# Design review: a minibinder for a DUF1805 domain-containing protein

The target was a DUF1805 domain-containing protein from Euryarchaeota.

Target sequence: MEKKPGMFEEKTPGPIPGRDEEDHPFFFEKIVLNEKEIFGYIIPIGEVNLVFARTMQGIVGCGAIDVIALEKFGIPAVKVRPVDGDSIRNIDDLLGGEVTIVNAFARDAGVFQKMSGEEAIILLS

Starting binder sequence: MSELERIAEEMVKTIERIIEKGRKGESYLDEYRELGRLAGEFAEAAGGDPHELYRLALAIFRAMNLSPEEREKVLKSAGRRIVEILKEALQ

Backbone model:
Amino acid sequence: MEKKPGMFEEKTPGPIPGRDEEDHPFFFEKIVLNEKEIFGYIIPIGEVNLVFARTMQGIVGCGAIDVIALEKFGIPAVKVRPVDGDSIRNIDDLLGGEVTIVNAFARDAGVFQKMSGEEAIILLS
Amino acid sequence: MSELERIAEEMVKTIERIIEKGRKGESYLDEYRELGRLAGEFAEAAGGDPHELYRLALAIFRAMNLSPEEREKVLKSAGRRIVEILKEALQ
């Protein structure tokens, strides 16, 4: 019998077609850009993903990233929109995304609207 | 020297460093960041729209991905246009 972390009581569900457990954990990738390692994260939240890259200076992420809130903590932050499709699903979509919102600290790093996500990641690394 | 003139002088020096590094095949990423910051400060101090300065700065940034010959052409052209904009604003 399998034990799950954080559970003090187990349930044995009946046969239910659904998502496998791999949709539960987050995913992380190393991206090498301009000879620097950048960490990208993909967190499934139902039919969409929370996707972002953490750089040495800040964050470039999908539309769910609150770049204005991060500005209040002095964190450079940028969000992108998908160029193809309805959401940023993975790191490739993030890299190819179009910058839409740039907080003041990211702007100081040279990030502007209409850049690609990859360009923003390079500028923030 | 006025604050606007000081910012413009720093921008010209930064452009010169960018062109020099571009010719050597060296990264000018730090200089690009400084140029973008100065462009915003210049436009704010001049009371103008920074749109054209940002467009030219973006072209300078993207030129790092070009061949050495094409990069040189873009850096010189964008640099000249930025200097013209600065001069027009200072009159």

All structures and effects on binding described here were computed, not measured.

## Round 1: Y32M/L58W

The predicted binding call for Y32M/L58W was a loss. In the starting binder, Y32 on helix 2 hydrogen-bonded to the backbone of target G110 and lay against G110 and L123, while L58 on helix 3 rested on target M115. The variant could not be placed reliably on the target. Removing one ring or adding a bulky one elsewhere may have spoiled the fit, but the effects could not be separated. The starting design remained the parent sequence.

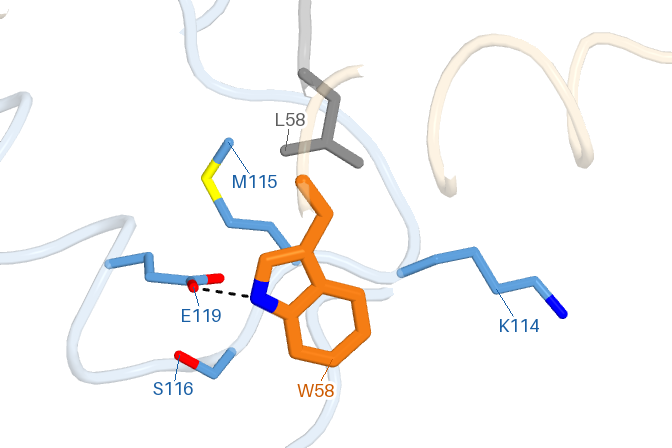
Binder swap L58W, with the old side chain in gray, the new one in orange, and target K114, M115, S116 and E119 in blue. Dashes in these pictures mark polar contacts in a single prediction; the text goes by what most predictions agree on, which may be fewer bonds.

## Round 2: Y32D/L58Y

With Y32D/L58Y, the binder's predicted affinity fell. Again no dependable bound structure emerged. Aspartate would bring a charge close to hydrophobic target L123, and tyrosine would need more room than leucine beside target M115. Either could have contributed, and neither swap was kept.

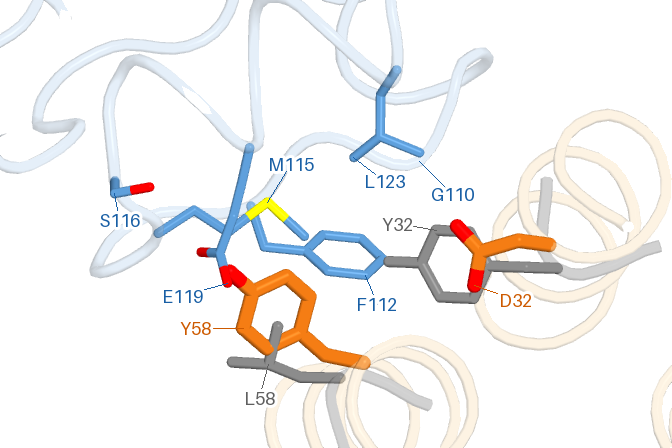
Binder swaps L58Y and Y32D, laid onto the earlier design's pose, with target G110, F112, M115, S116, E119 and L123.

## Round 3: G40N

Modelled affinity after G40N was greatly improved. Binder G40, on helix 2, had made no lasting contact with the target. Asparagine lay against target R107 and hydrogen-bonded to its backbone. A short amide can both donate and accept hydrogen bonds, which probably suited this accessible stretch of main chain. G40N became part of the parent sequence.

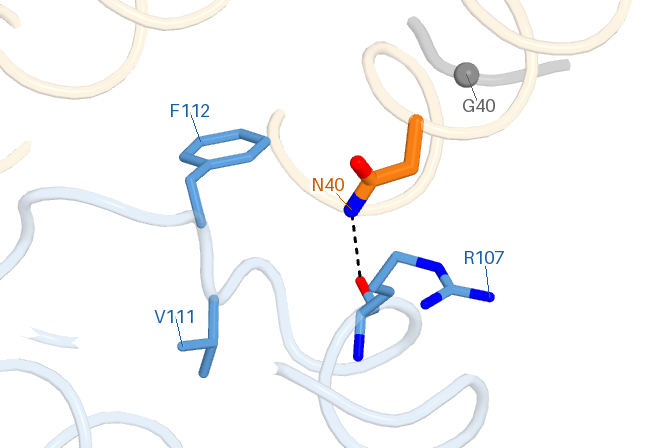
Binder swap G40N with target R107, V111 and F112.

## Round 4: Y54F

The computed binding call for Y54F was a loss, and the swap was dropped. Both rings at this helix 3 position sat against target F112. The only other change was that binder R33 came near the like charge of target K36. The result suggested that the tyrosine hydroxyl was useful, although the contacts did not show how.

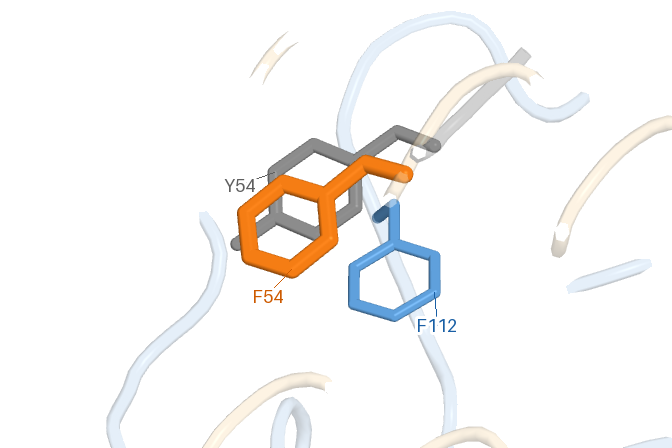
Binder swap Y54F with target F112.

## Round 5: G36L

With G36L, predicted affinity fell sharply. Binder G36, on helix 2, had only grazed target R107 and G110, whereas leucine pressed against G110 and F112. Binder R33 gained a hydrogen bond to the backbone of target A109 but lost the one to I122. Binder L29 also came away from target I122, and binder Y32 from target M115. Glycine probably let the helix approach closely, and leucine wedged it away. The parent sequence kept G36.

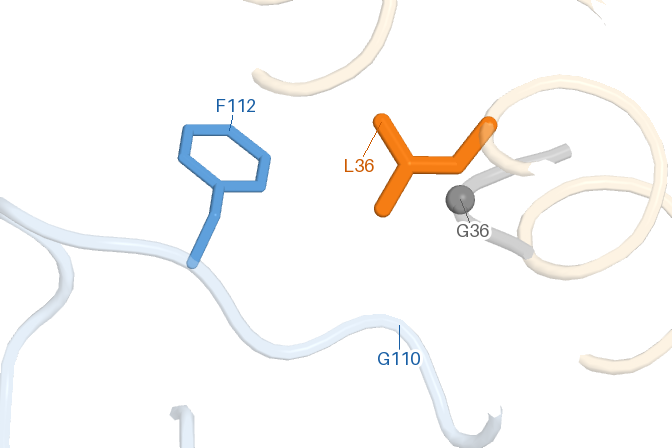
Binder swap G36L with target G110 and F112.

## Round 6: Y54I

Expected affinity after Y54I was greatly reduced. Isoleucine still touched target F112, but nearby binder A57 no longer did. Since phenylalanine had cost less, a flat aromatic ring seemed to fit against F112 better than a shorter, branched side chain. Y54 stayed.

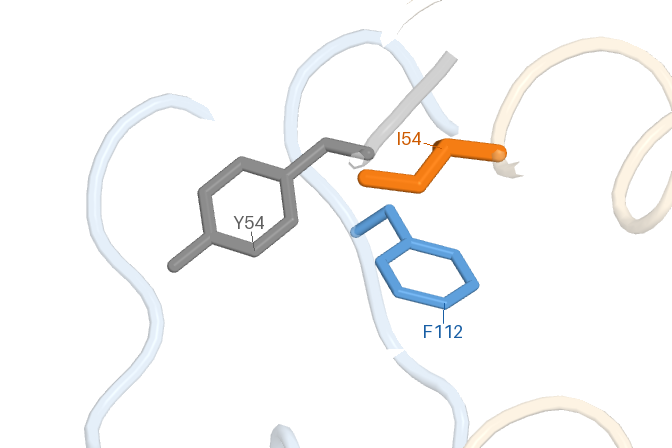
Binder swap Y54I with target F112.

## Round 7: L29F/R62P

For L29F/R62P, the predicted binding call was a large loss. Binder L29, on helix 2, had rested on target I122, and binder R62, on helix 3, had formed a salt bridge with target E119. The variant had no trustworthy placement. Proline removes the positive charge and tends to break helices, making it the likelier cause, but the larger ring at position 29 could not be ruled out. Both swaps were discarded.

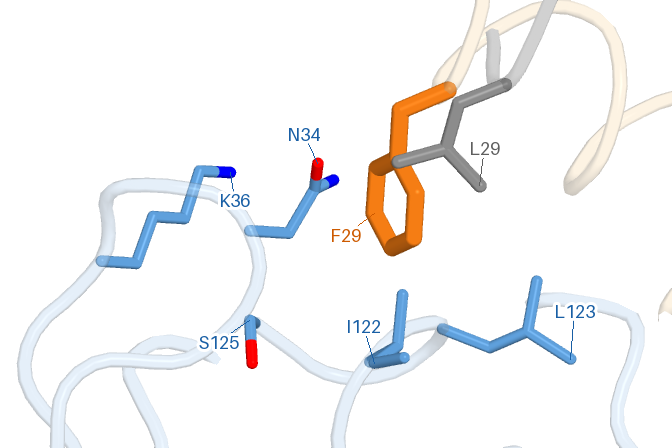
Binder swap L29F with target N34, K36, I122, L123 and S125.

## Round 8: R62E

With R62E, modelled affinity dropped steeply, and the bound arrangement became uncertain. Binder R62 had lain along target E119 and paired with its charge. Glutamate is comfortable in helices, so the likely explanation was electrostatic: an attraction had been replaced by repulsion between acids. The parent sequence retained R62.

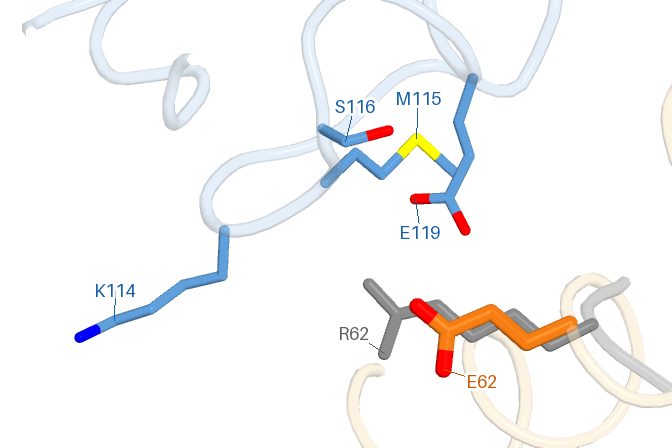
Binder swap R62E with target K114, M115, S116 and E119.

## Round 9: E44D/H51D

Predicted affinity after E44D/H51D was improved. Neither binder E44 on helix 2 nor H51 on helix 3 had engaged the target consistently. Now D44 formed a salt bridge with target R107 and D51 formed one with target K114, while binder Y54 also reached target Q113.

There were apparent costs. Binder L29 left target I122, binder Y32 lost its hydrogen bond to target G110 and its contact with M115, and binder R33 approached the positive target K36. The new charge pairs presumably outweighed these, though neither swap could be credited alone. Both joined G40N in the parent sequence.

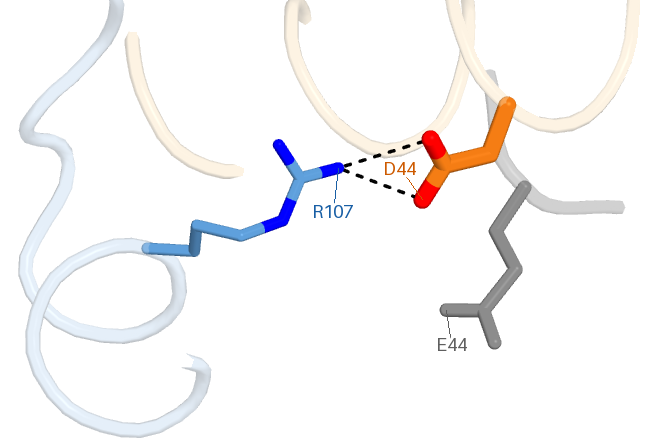
Binder swap E44D with target R107.

## Round 10: Y54M/K76E

The computed binding call for Y54M/K76E was a large loss. Methionine kept the tyrosine's contact with target F112 but not with Q113. Binder N40 lost a hydrogen bond to target R107, and binder R33 gained contact with target A109. Binder position 76, on helix 4, made no persistent contact in either form. The earlier swaps at position 54 pointed to the missing ring as the cause, although the charge reversal was not tested separately. Neither swap was carried forward.

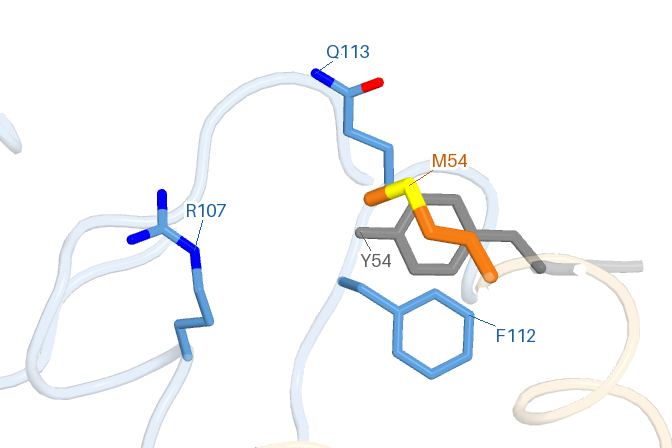
Binder swap Y54M with target R107, F112 and Q113.

## Round 11: L29W

With L29W, expected affinity stayed about where it was. In the parent sequence, L29 only brushed target N34, I122 and L123, while tryptophan settled onto I122 and L123. Binder R37 gained a hydrogen bond to the backbone of target D108, binder D51 and Y54 leaned on target K114, and binder R33 moved clear of target K36. However, binder R33 and N40 lost hydrogen bonds to the backbones of target S125 and R107, respectively. The changes appeared to cancel, and L29 was kept.

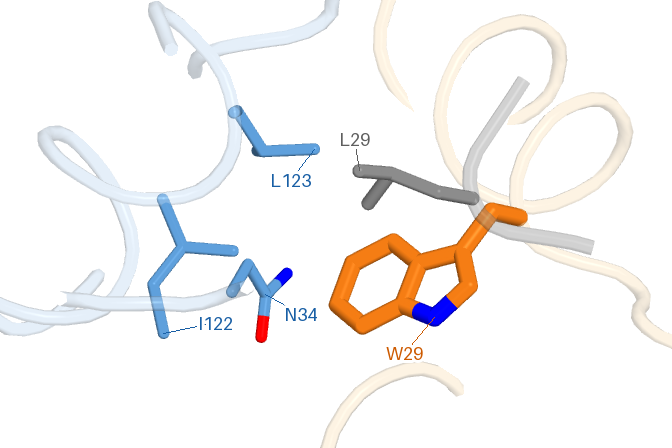
Binder swap L29W with target N34, I122 and L123.

## Round 12: R33F/G36A

Modelled affinity after R33F/G36A was much reduced. Binder R33, on helix 2, had touched target L123 and hydrogen-bonded to the backbones of L123 and S125, while binder G36 skimmed target G110 and F112. No reliable complex was obtained for the variant. A phenylalanine side chain cannot make those hydrogen bonds, and the G36L result suggested that even alanine might crowd the target loop. The pair was dropped with the cause unresolved.

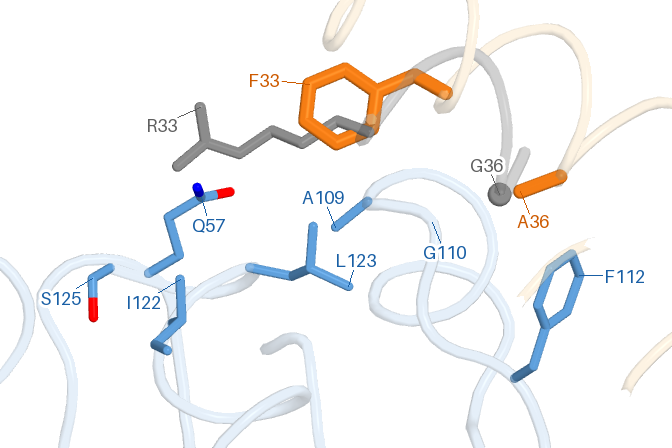
Binder swaps R33F and G36A with target Q57, A109, G110, F112, I122, L123 and S125.

## Round 13: Y32F

The predicted binding call for Y32F was a gain. Binder Y32 had lost its hydrogen bond to target G110 in round 9 and made only glancing contact with L123. Phenylalanine nestled among target F112, M115 and L123. Binder L29 regained target I122, and binder R33 recovered its hydrogen bond to the I122 backbone and drew away from target K36. Shedding the polar hydroxyl probably let the ring sit deeper in this hydrophobic patch. Y32F entered the parent sequence.

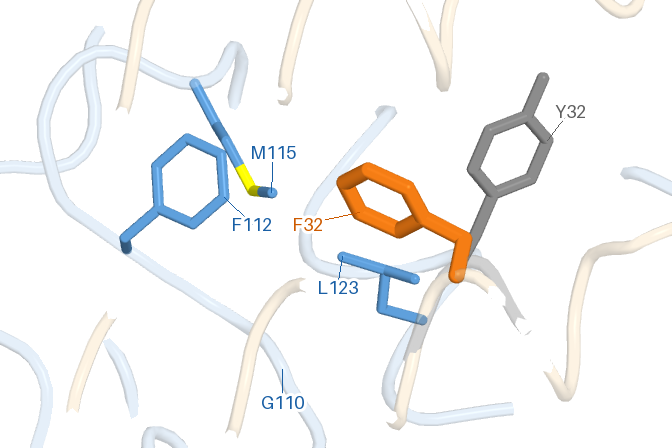
Binder swap Y32F with target G110, F112, M115 and L123.

## Round 14: N40D

With N40D, computed affinity fell a long way. Binder N40 had hydrogen-bonded to the backbones of target R107 and V111. Aspartate stayed against R107 and formed a salt bridge with it, but those hydrogen bonds vanished, as did the bridge from binder D44. A carboxylate lacks the amide's hydrogen-bond donor, so the swap seemed to give up backbone recognition merely to take over an existing charge pair. N40 stayed.

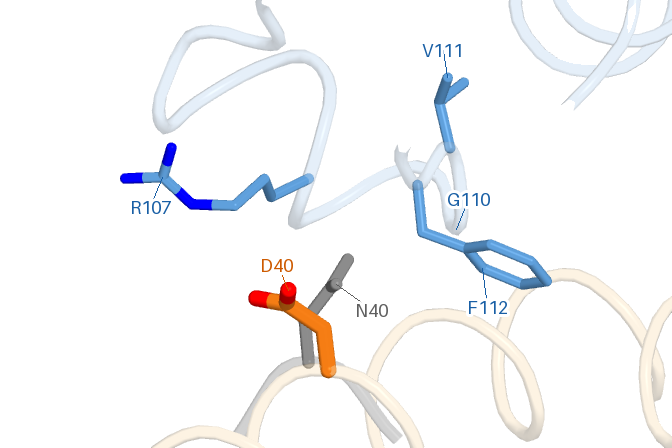
Binder swap N40D with target R107, G110, V111 and F112.

## Round 15: F61L

Predicted affinity after F61L was essentially unchanged. Binder F61, on helix 3, had spanned target E119, I122 and L123, whereas leucine reached only E119. The ring's wider reach apparently added little, for reasons the contacts did not reveal. The parent sequence kept F61.

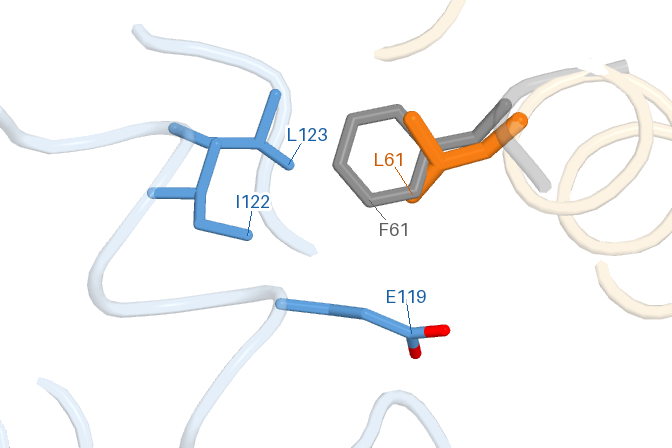
Binder swap F61L with target E119, I122 and L123.

## Round 16: R33A

The modelled binding call for R33A was no appreciable change. Binder R33 had hydrogen-bonded to the backbones of target I122, L123 and S125, while alanine made only faint contact with target A109, G110 and L123. The cost of ordering and desolvating a long, charged side chain may have offset those bonds. In hindsight, the loss in round 12 more likely came from added bulk at binder position 33 or 36 than from removing arginine. R33A was not adopted.

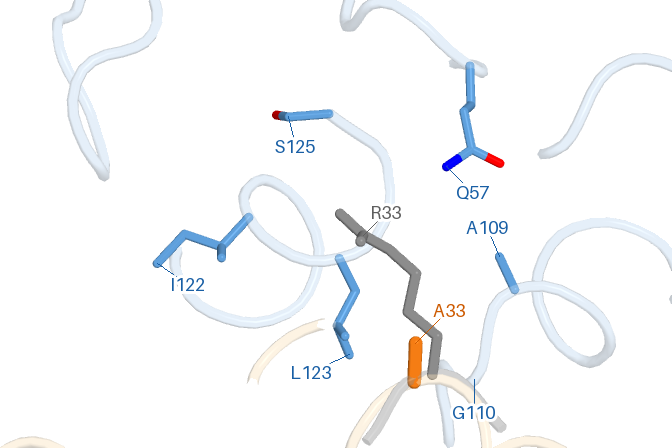
Binder swap R33A with target Q57, A109, G110, I122, L123 and S125.

## Round 17: N40E/R62Y

With N40E/R62Y, expected affinity fell heavily, and the binder could not be positioned with confidence. Glutamate removed the amide that had bonded to the backbones of target R107 and V111, and tyrosine removed the charge that had paired with target E119. Both binder positions had been sensitive to single swaps, so either change could have been responsible. The parent sequence stood.

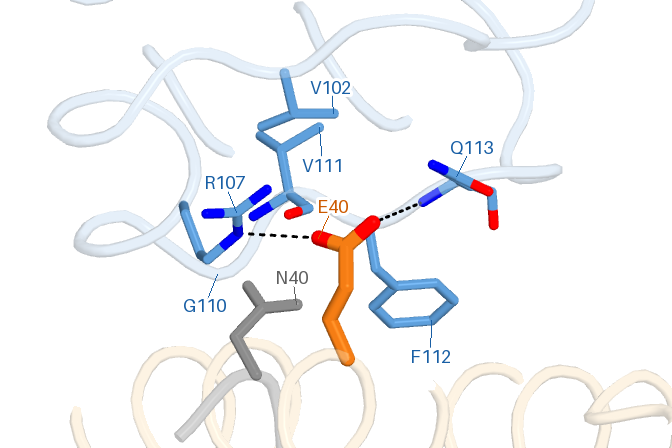
Binder swap N40E with target V102, R107, G110, V111, F112 and Q113.

## The resulting design

The best design overall was the round 13 variant, Y32F/G40N/E44D/H51D. It was predicted to bind far better than the start, through a confidently modelled interface on binder helices 2 and 3.

Final binder sequence: MSELERIAEEMVKTIERIIEKGRKGESYLDEFRELGRLANEFADAAGGDPDELYRLALAIFRAMNLSPEEREKVLKSAGRRIVEILKEALQ

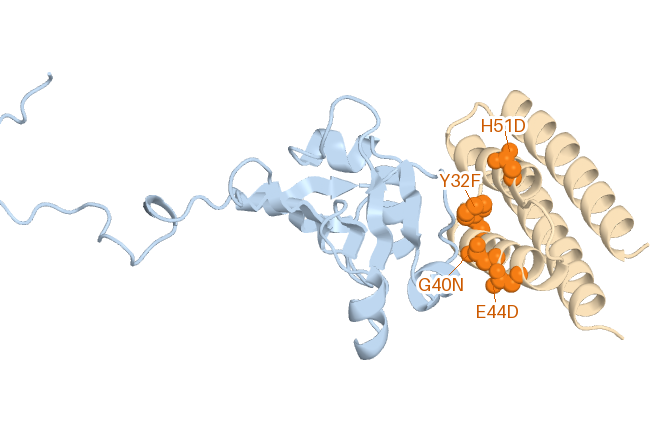
The whole final complex, with the target in pale blue, the binder in pale orange and the side chains that differ from the start as orange spheres.

## What this target wants from a binder

The predictions favored hydrophobic cover for target F112, M115 and L123. Phenylalanine served best at binder position 32, with A57 and L58 also lining the patch, and tyrosine was preferred at 54 beside target F112 and Q113. Around this patch, they favored asparagine at binder position 40 for the backbones of target R107 and V111, and arginine at 62 opposite target E119. Aspartates at binder positions 44 and 51, tested only together, complemented target R107 and K114.

The predictions argued against bulk in place of binder G36, an acid at 40 or 62, and loss of the ring at 54. Paired swaps that removed the ring at 32 while enlarging 58 also fared worse. L29W, R33A and F61L each left predicted affinity about level, making those binder positions the likeliest to tolerate further variation.